# An antibody Fv against an Enterococcus DUF1801 protein

The target was a DUF1801 domain-containing protein from Enterococcus, possibly a single domain of it. The binder was an antibody Fv with heavy (HC) and light (LC) chains.

Target sequence: MLKTDIQTFYPTYSALEKQKLTELQKLIHKIAEESQIEIVESTKWGQLSFATPNGTPLRIDRFSDTRIALFVHCQTHLIEDWRSLFSDTLNFSKNRAILFELDEPIPEEPLKICIDQAFNYHSKEKKG

Starting design: VH: QVQLVQSGAEVKKPGASVKLSCKASGYTFTDGFMNWVRQAPGQGLEWIGRIDPEFGLTSYAQKFQGRATLTADESTSTAYMELSSLRSEDTAVYFCAREALLDGYEVIAYWGQGTLVTVSS VL: DIQMTQSPSSLSASVGDRVTITCRASQSVSDELNWYQQKPGKAPKLLIYAASNLHSGVPSRFSGSGSGTDFTLTISSLQPEDFATYYCQQTSLIPATFGQGTKVEIK

Computed backbone of the complex, before any changes:
Amino acid sequence: MLKTDIQTFYPTYSALEKQKLTELQKLIHKIAEESQIEIVESTKWGQLSFATPNGTPLRIDRFSDTRIALFVHCQTHLIEDWRSLFSDTLNFSKNRAILFELDEPIPEEPLKICIDQAFNYHSKEKKG
Amino acid sequence: QVQLVQSGAEVKKPGASVKLSCKASGYTFTDGFMNWVRQAPGQGLEWIGRIDPEFGLTSYAQKFQGRATLTADESTSTAYMELSSLRSEDTAVYFCAREALLDGYEVIAYWGQGTLVTVSS
Amino acid sequence: DIQMTQSPSSLSASVGDRVTITCRASQSVSDELNWYQQKPGKAPKLLIYAASNLHSGVPSRFSGSGSGTDFTLTISSLQPEDFATYYCQQTSLIPATFGQGTKVEIK
């Protein structure tokens, strides 16, 4: 599986943005490897996208001058679920993103749970 | 039913600006990007830009950067496109078009009826 | 920007004919390629998304294939309602460029 080079994919982004996006990219792959899930990277609407066989796609990109984001599709309702679990350790947009400050470390443990849920989004039906 | 209802035809002089509206209904407005696409008479489709109505984040084709401004008003479920410094070659039908999520792909799937903008002396 | 080149620019065909339209991207777009149908005075209508997936309500005589840079739209048996202009669009990069269109006319 070819891994996209963040430096060339987002060439106009700052060094700090590229570094942070690379950290997030590596973490997504690490979590997939630990769960024995295959990832396919692709470009979707100018954003780096991560697809898995039974999941909903993830995307990573700049969010603002001071933040990057992990995006999920808002129709999944995942952000609502994650906010209820991790409001004191993760920062969220209204309905589609986890936000990361460029000057803070990525909190790996709560993020692993979120990413595992995205990877398995279509594997189990939500019980009512 | 998803519906996109666009504002009426406009006639403008060169150098003027136009602001077009696209009223959305039948879905949660912030659930997908709104795109703008134009078509000059007898010509093909030309992508202008898109807006994320949740964040107000925009992307534009380079040709329109600095002249086109996309905005969205969540409270009225209405997207807007303003095009400034109009020229005769801006004469076209302007479409708004909403993305849908289809098998994990974001795809332009629902189109407004189009608004004719005529720029003439 | 990714340039999308359709071939042919126009064609004439009879009802029942097999019609093939190609779309070539100036660089790889993976499977981020959609096909639209447009009739005069109407908005475009989505036919195929992600290179080969038939949109809901589109007749099975339409099919798409390809990946990377070369894509094909096929109409297996042309019907009277299929006389229209067809556009490909890539959504891999911004701007999400369209091909110039292929007009399918009655012979």

The site spanned a strand and loop from Thr43 to Gly46, a region including Thr56, Arg59 and His73 to Gln75, and a patch comprising Phe63, Phe71 and Ser93 to Ala97. Binder residues are prefixed HC or LC, and unprefixed residues are the target's. Numbering is sequential along each chain and follows no antibody scheme. All structures and binding changes were computed, and none was checked by measurement.

## Around Trp45 and Arg96

The first mutant combined HC Asp52 to Asn, HC Tyr105 to Asn and LC Ile94 to Phe, and seemed to hurt predicted binding badly. No reliable complex emerged. In the parent sequence, HC Asp52 formed a salt bridge with Arg96, HC Tyr105 grazed Lys44 and LC Ile94 lay against Trp45. Neutral asparagine cannot keep a salt bridge, and phenylalanine may have crowded the tryptophan.

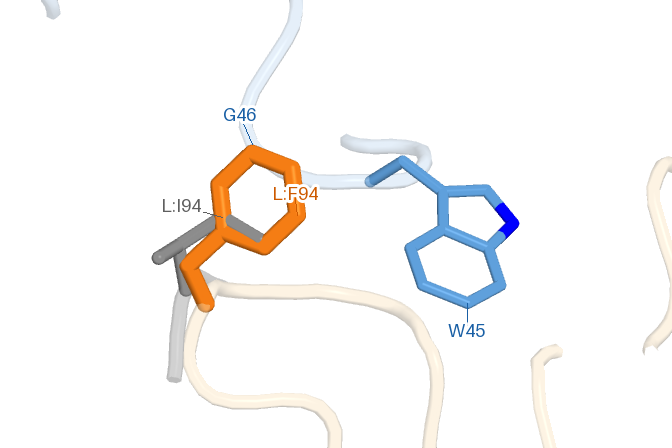
LC Ile94 to Phe beside Trp45 and Gly46, with the old side chain gray, the new one orange and target residues blue. Only one of the repeated predictions is pictured each time, with dashes for its possible hydrogen bonds; some don't hold up in repeat predictions, and the text doesn't count them.

Where HC Phe33 to Met, HC Phe55 to Tyr, LC Thr91 to Glu and LC Ile94 to Leu were made, predicted affinity fell sharply. The binding mode was left uncertain. HC Phe33 had only brushed Arg96, whereas HC Phe55 had rested on Phe63, Ser93 and Arg96. Both LC residues had touched Trp45, with LC Thr91 adding a backbone hydrogen bond, so a charge there may have been unwelcome.

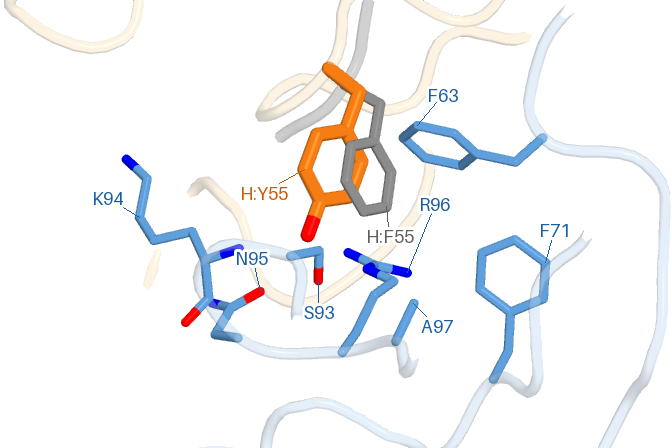
HC Phe55 to Tyr, overlaid on the parent pose near Phe63, Phe71 and Arg96.

The predicted verdict on HC Tyr105 to Asn, LC Thr91 to Asp and LC Ala96 to Met was much worse. The Fv docked differently: both LC positions left Trp45 for Gln75, and HC residue 105 moved from the fringe of Lys44 to that of Arg96. Added charge and bulk may have spoiled the tryptophan's seat.

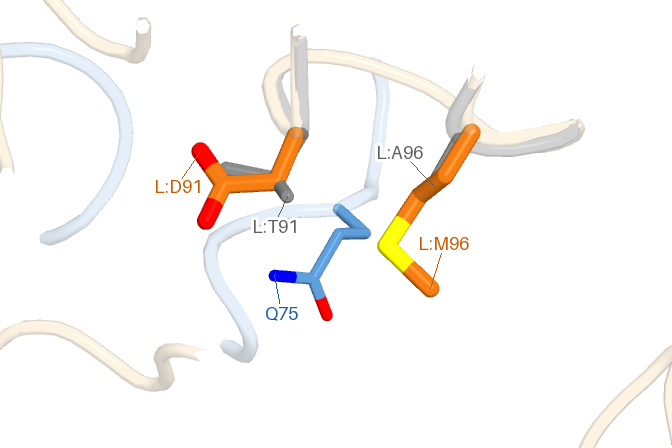
LC Thr91 to Asp and LC Ala96 to Met beside Gln75, with the parent overlaid on the mutant pose.

Introducing HC Phe55 to Gln, HC Ile108 to Met, LC Glu32 to Trp and LC Thr91 to Val was predicted to lower binding greatly. The mutant could not be placed with confidence. It had given up the acid that paired LC Glu32 with Lys44 and the ring facing Phe63, while altering the Trp45 neighbours HC Ile108 and LC Thr91.

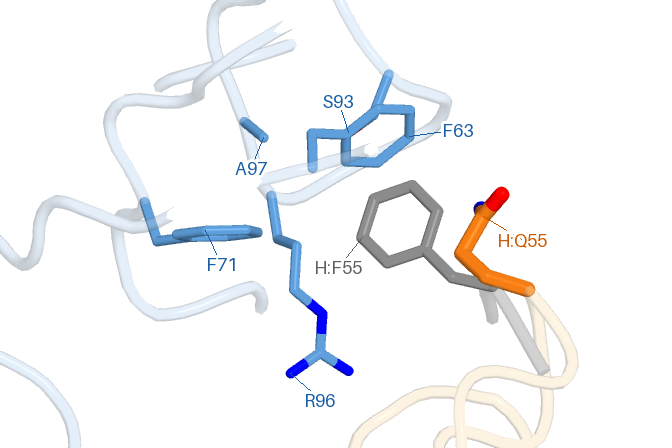
HC Phe55 to Gln, overlaid on the parent pose near Phe63, Phe71 and Arg96.

HC Thr30 to Lys, HC Arg50 to Leu, HC Ile108 to Ala and LC Thr91 to Asp were flagged for a predicted affinity loss. In a changed pose, HC residue 30 traded its backbone hydrogen bond to Arg96 for bonds to Thr43 and Lys44. The other swapped positions all left Trp45: HC Leu50 skimmed His73 and Gln75, HC Ala108 had no stable partner, and LC Asp91 bonded to the Gln75 backbone. Removing the like-charge pairing of HC Arg50 with Arg59 evidently did not compensate.

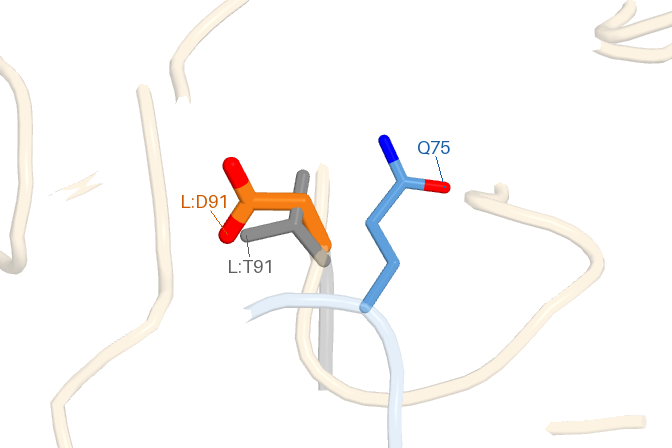
LC Thr91 to Asp beside Gln75, with the parent overlaid on the mutant pose.

## The His73 region and Lys44

Introduced together, HC Gly32 to Tyr, HC Leu101 to Tyr, HC Glu106 to Asp and LC Ile94 to Leu gave an improved predicted affinity. HC Tyr101 kept the leucine's contact with His73, and its polar side chain could offer more, as a new hydrogen bond to Thr56 suggested. The shorter HC Asp106 retained the Arg59 salt bridge and the backbone bond to Trp45, but now packed against Trp45 instead of His73. LC Leu94 stayed on Trp45, HC Tyr32 reached lightly toward His73 and Gln75, and HC Asp31 gained a hydrogen bond to Asn95. No swap could be credited alone. This mutant became the parent sequence.

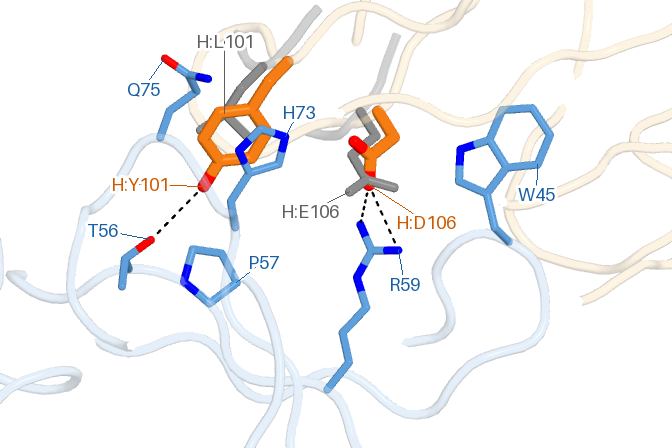
HC Glu106 to Asp and HC Leu101 to Tyr among Trp45, Thr56, Arg59 and His73.

HC Asp31 to Gln, HC Arg50 to Val, HC Tyr101 to Ser and HC Ile108 to Tyr appeared to hurt predicted binding severely. No trustworthy pose was found. HC Asp31 had engaged Cys74 and Asn95, and serine was probably too short to bridge Thr56 and His73 as HC Tyr101 had. The remaining swaps reshaped the surface holding Trp45.

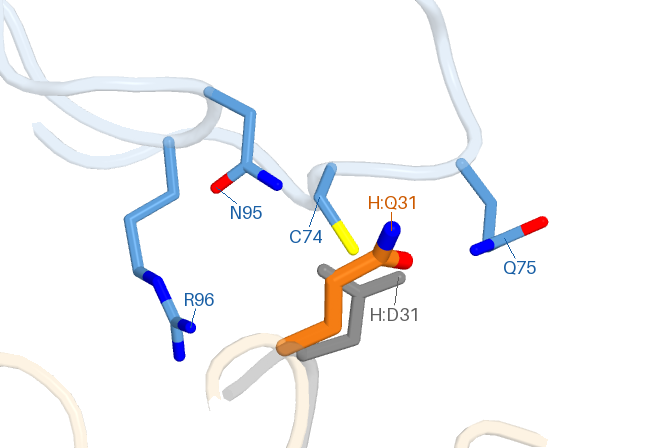
HC Asp31 to Gln, overlaid on the parent pose near Cys74, Asn95 and Arg96.

With HC Tyr32 to Ile, LC Glu32 to Asp and LC Thr91 to Ile, modelled affinity dropped steeply. The contacts did not explain this. LC Asp32 kept the Lys44 salt bridge, LC Asp31 added another, LC Ile91 held Trp45 as before, and HC residue 32 remained peripheral.

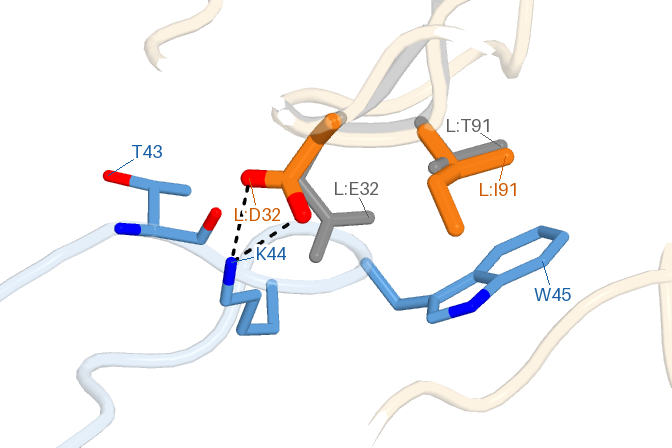
LC Thr91 to Ile and LC Glu32 to Asp beside Thr43, Lys44 and Trp45.

Summed up, HC Tyr101 to Ile, HC Asp106 to Gln and LC Ser92 to His were predicted to be far worse. The docking was unresolved. Isoleucine lacked a polar group for Thr56, and glutamine lacked the charge for Arg59. Histidine put a ring where the small LC Ser92 had hydrogen-bonded to the backbone of Thr43, Trp45 and Gly46.

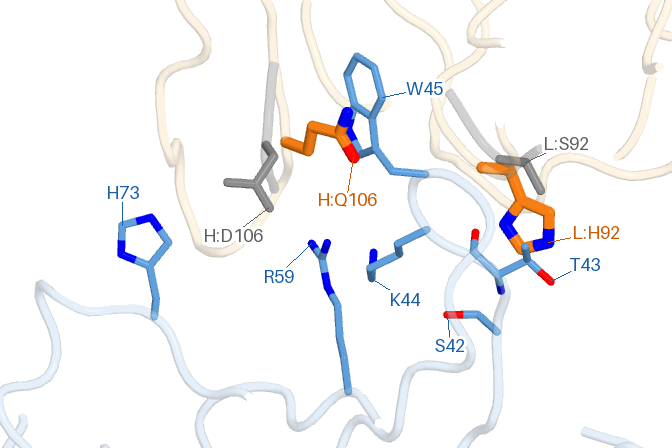
LC Ser92 to His and HC Asp106 to Gln, overlaid on the parent pose near Thr43, Trp45 and Arg59.

## The Lys94 loop, Phe63 and the rim of Trp45

Introducing HC Phe33 to Pro, HC Glu54 to Gly and LC Ser30 to Gly was predicted to raise binding. HC residue 33 still just brushed Arg96, and LC residue 30 had no steady contact before or after. Glycine surrendered the Arg96 salt bridge and the packing and hydrogen bond that HC Glu54 had made with Lys94, and HC Trp47 left Trp45. However, HC Phe55 now reached Phe71 and Lys94, and HC Tyr32 settled against His73. The swaps may have let these loops fit more closely. This mutant became the parent sequence.

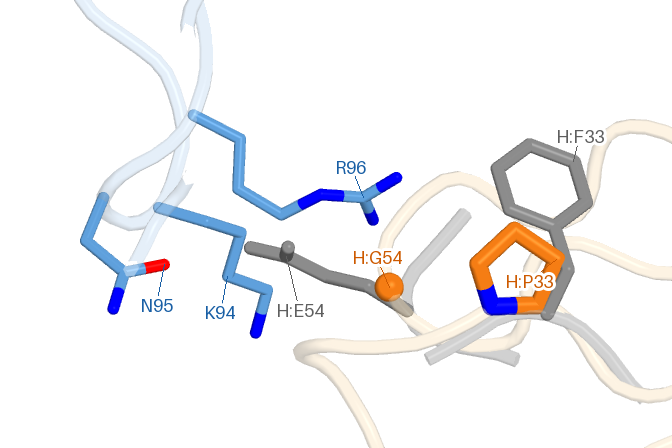
HC Glu54 to Gly and HC Phe33 to Pro beside Lys94, Asn95 and Arg96.

HC Glu99 to Gln, HC Asp106 to Pro and LC Glu32 to Val drew a flag for a large predicted affinity loss. No dependable complex was obtained. HC Glu99 had lain against Trp45, while the other swaps removed the acidic partners of Arg59 and Lys44. Proline may also have distorted a loop whose backbone bonded to Trp45.

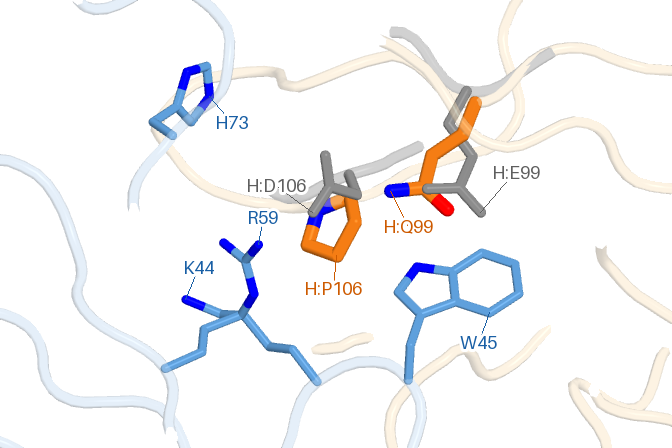
HC Asp106 to Pro and HC Glu99 to Gln near Lys44, Trp45, Arg59 and His73.

Placed in the binder, HC Pro33 to Gln, HC Phe55 to Asp, LC Gln89 to Tyr and LC Leu94 to Val left predicted affinity heavily compromised. The pose was again uncertain. HC Pro33 had been marginal to Arg96, while HC Phe55 had covered Phe63, Phe71 and their neighbours. Enlarging LC Gln89, at the edge of Trp45, and shortening LC Leu94, directly against it, may have upset that fit.

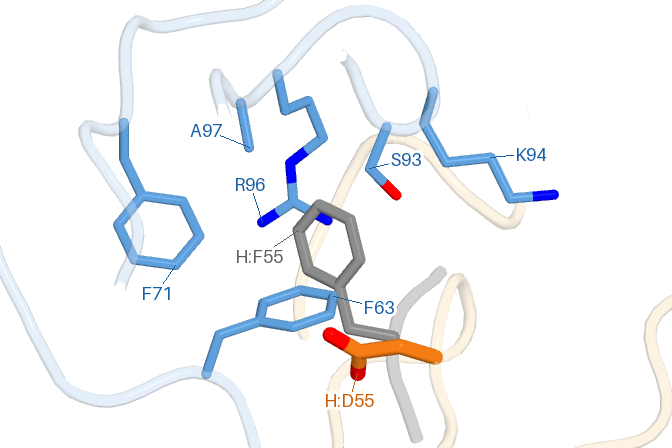
HC Phe55 to Asp, overlaid on the parent pose near Phe63, Phe71, Lys94 and Arg96.

HC Glu99 to Tyr, LC Thr91 to Met and LC Leu93 to Ser looked very damaging to predicted binding. No convincing placement emerged. Larger side chains at HC 99 and LC 91 may have crowded Trp45, which both positions had touched, and serine offered less surface than LC Leu93 had presented to Thr43.

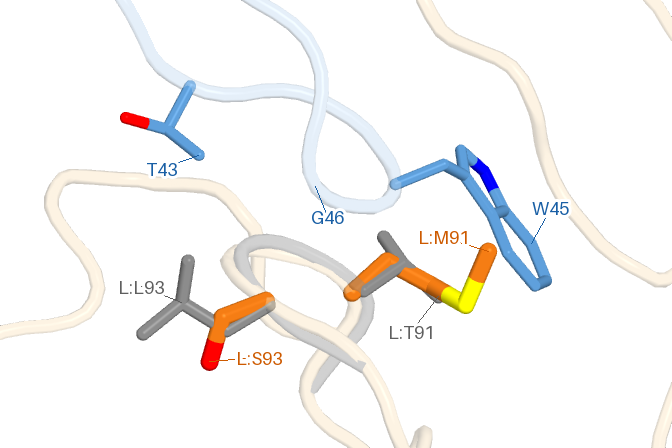
LC Thr91 to Met and LC Leu93 to Ser, overlaid on the parent pose near Thr43, Trp45 and Gly46.

Where HC Phe55 to Asp, HC Glu99 to Ile and LC Leu94 to Ile were made, predicted affinity was roughly preserved. HC Asp55 only grazed Phe63 and Arg96, but both isoleucines kept hold of Trp45. HC Trp47 returned to Trp45 and HC Asp106 gained a hydrogen bond to His73. Packing was lost between HC Tyr32 and His73, HC Asn35 and Trp45, and LC Leu93 and Thr43. The HC Phe55 ring was thus dispensable in this combination, and the parent sequence was kept.

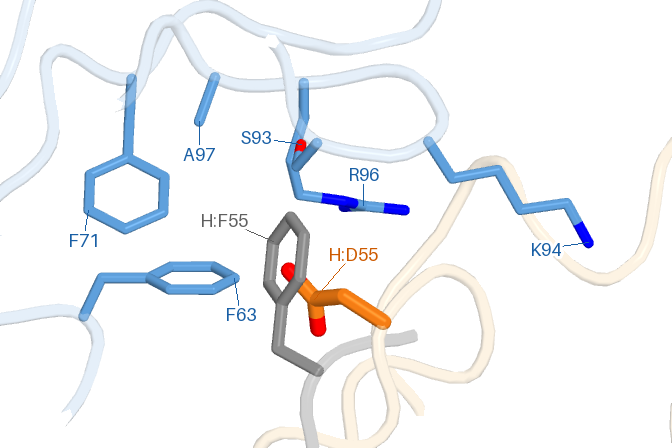
HC Phe55 to Asp beside Phe63, Phe71, Lys94 and Arg96.

## The interface as a whole

The best design carried HC Gly32 to Tyr, HC Phe33 to Pro, HC Glu54 to Gly, HC Leu101 to Tyr, HC Glu106 to Asp, LC Ser30 to Gly and LC Ile94 to Leu. It was predicted to bind far better than the starting design, with a confidently modelled interface.

Final design: VH: QVQLVQSGAEVKKPGASVKLSCKASGYTFTDYPMNWVRQAPGQGLEWIGRIDPGFGLTSYAQKFQGRATLTADESTSTAYMELSSLRSEDTAVYFCAREAYLDGYDVIAYWGQGTLVTVSS VL: DIQMTQSPSSLSASVGDRVTITCRASQSVGDELNWYQQKPGKAPKLLIYAASNLHSGVPSRFSGSGSGTDFTLTISSLQPEDFATYYCQQTSLLPATFGQGTKVEIK

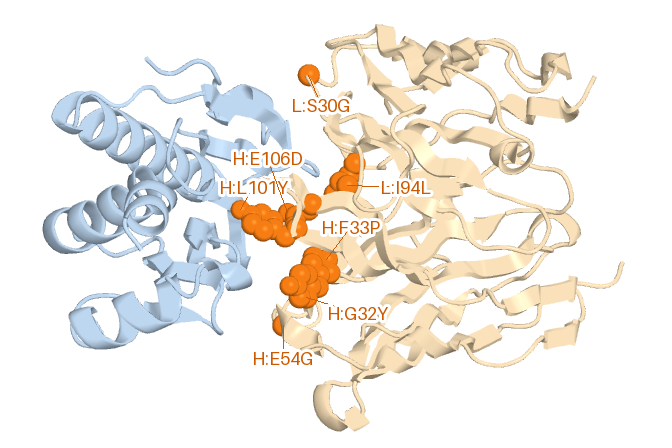
The final complex, with the target pale blue, the binder pale orange and changed side chains as orange spheres.

The predictions favored a snug enclosure for Trp45, with isoleucine at HC 108, leucine or isoleucine at LC 94, alanine at LC 96, and backbone hydrogen bonds from LC Thr91, LC Ser92 and HC Asp106. They favored acids at HC 52, HC 106 and LC 32, facing Arg96, Arg59 and Lys44, and tyrosines at HC 32 and HC 101 beside His73. HC 54 did well as glycine, and HC 55 and HC 99 allowed some variation.

Because swaps always came in groups, these preferences remained inferences. The changes the predictions most discouraged were removing those acids, adding bulk around Trp45, and replacing LC Thr91, where every substitute, charged or hydrophobic, belonged to a mutant expected to bind more weakly.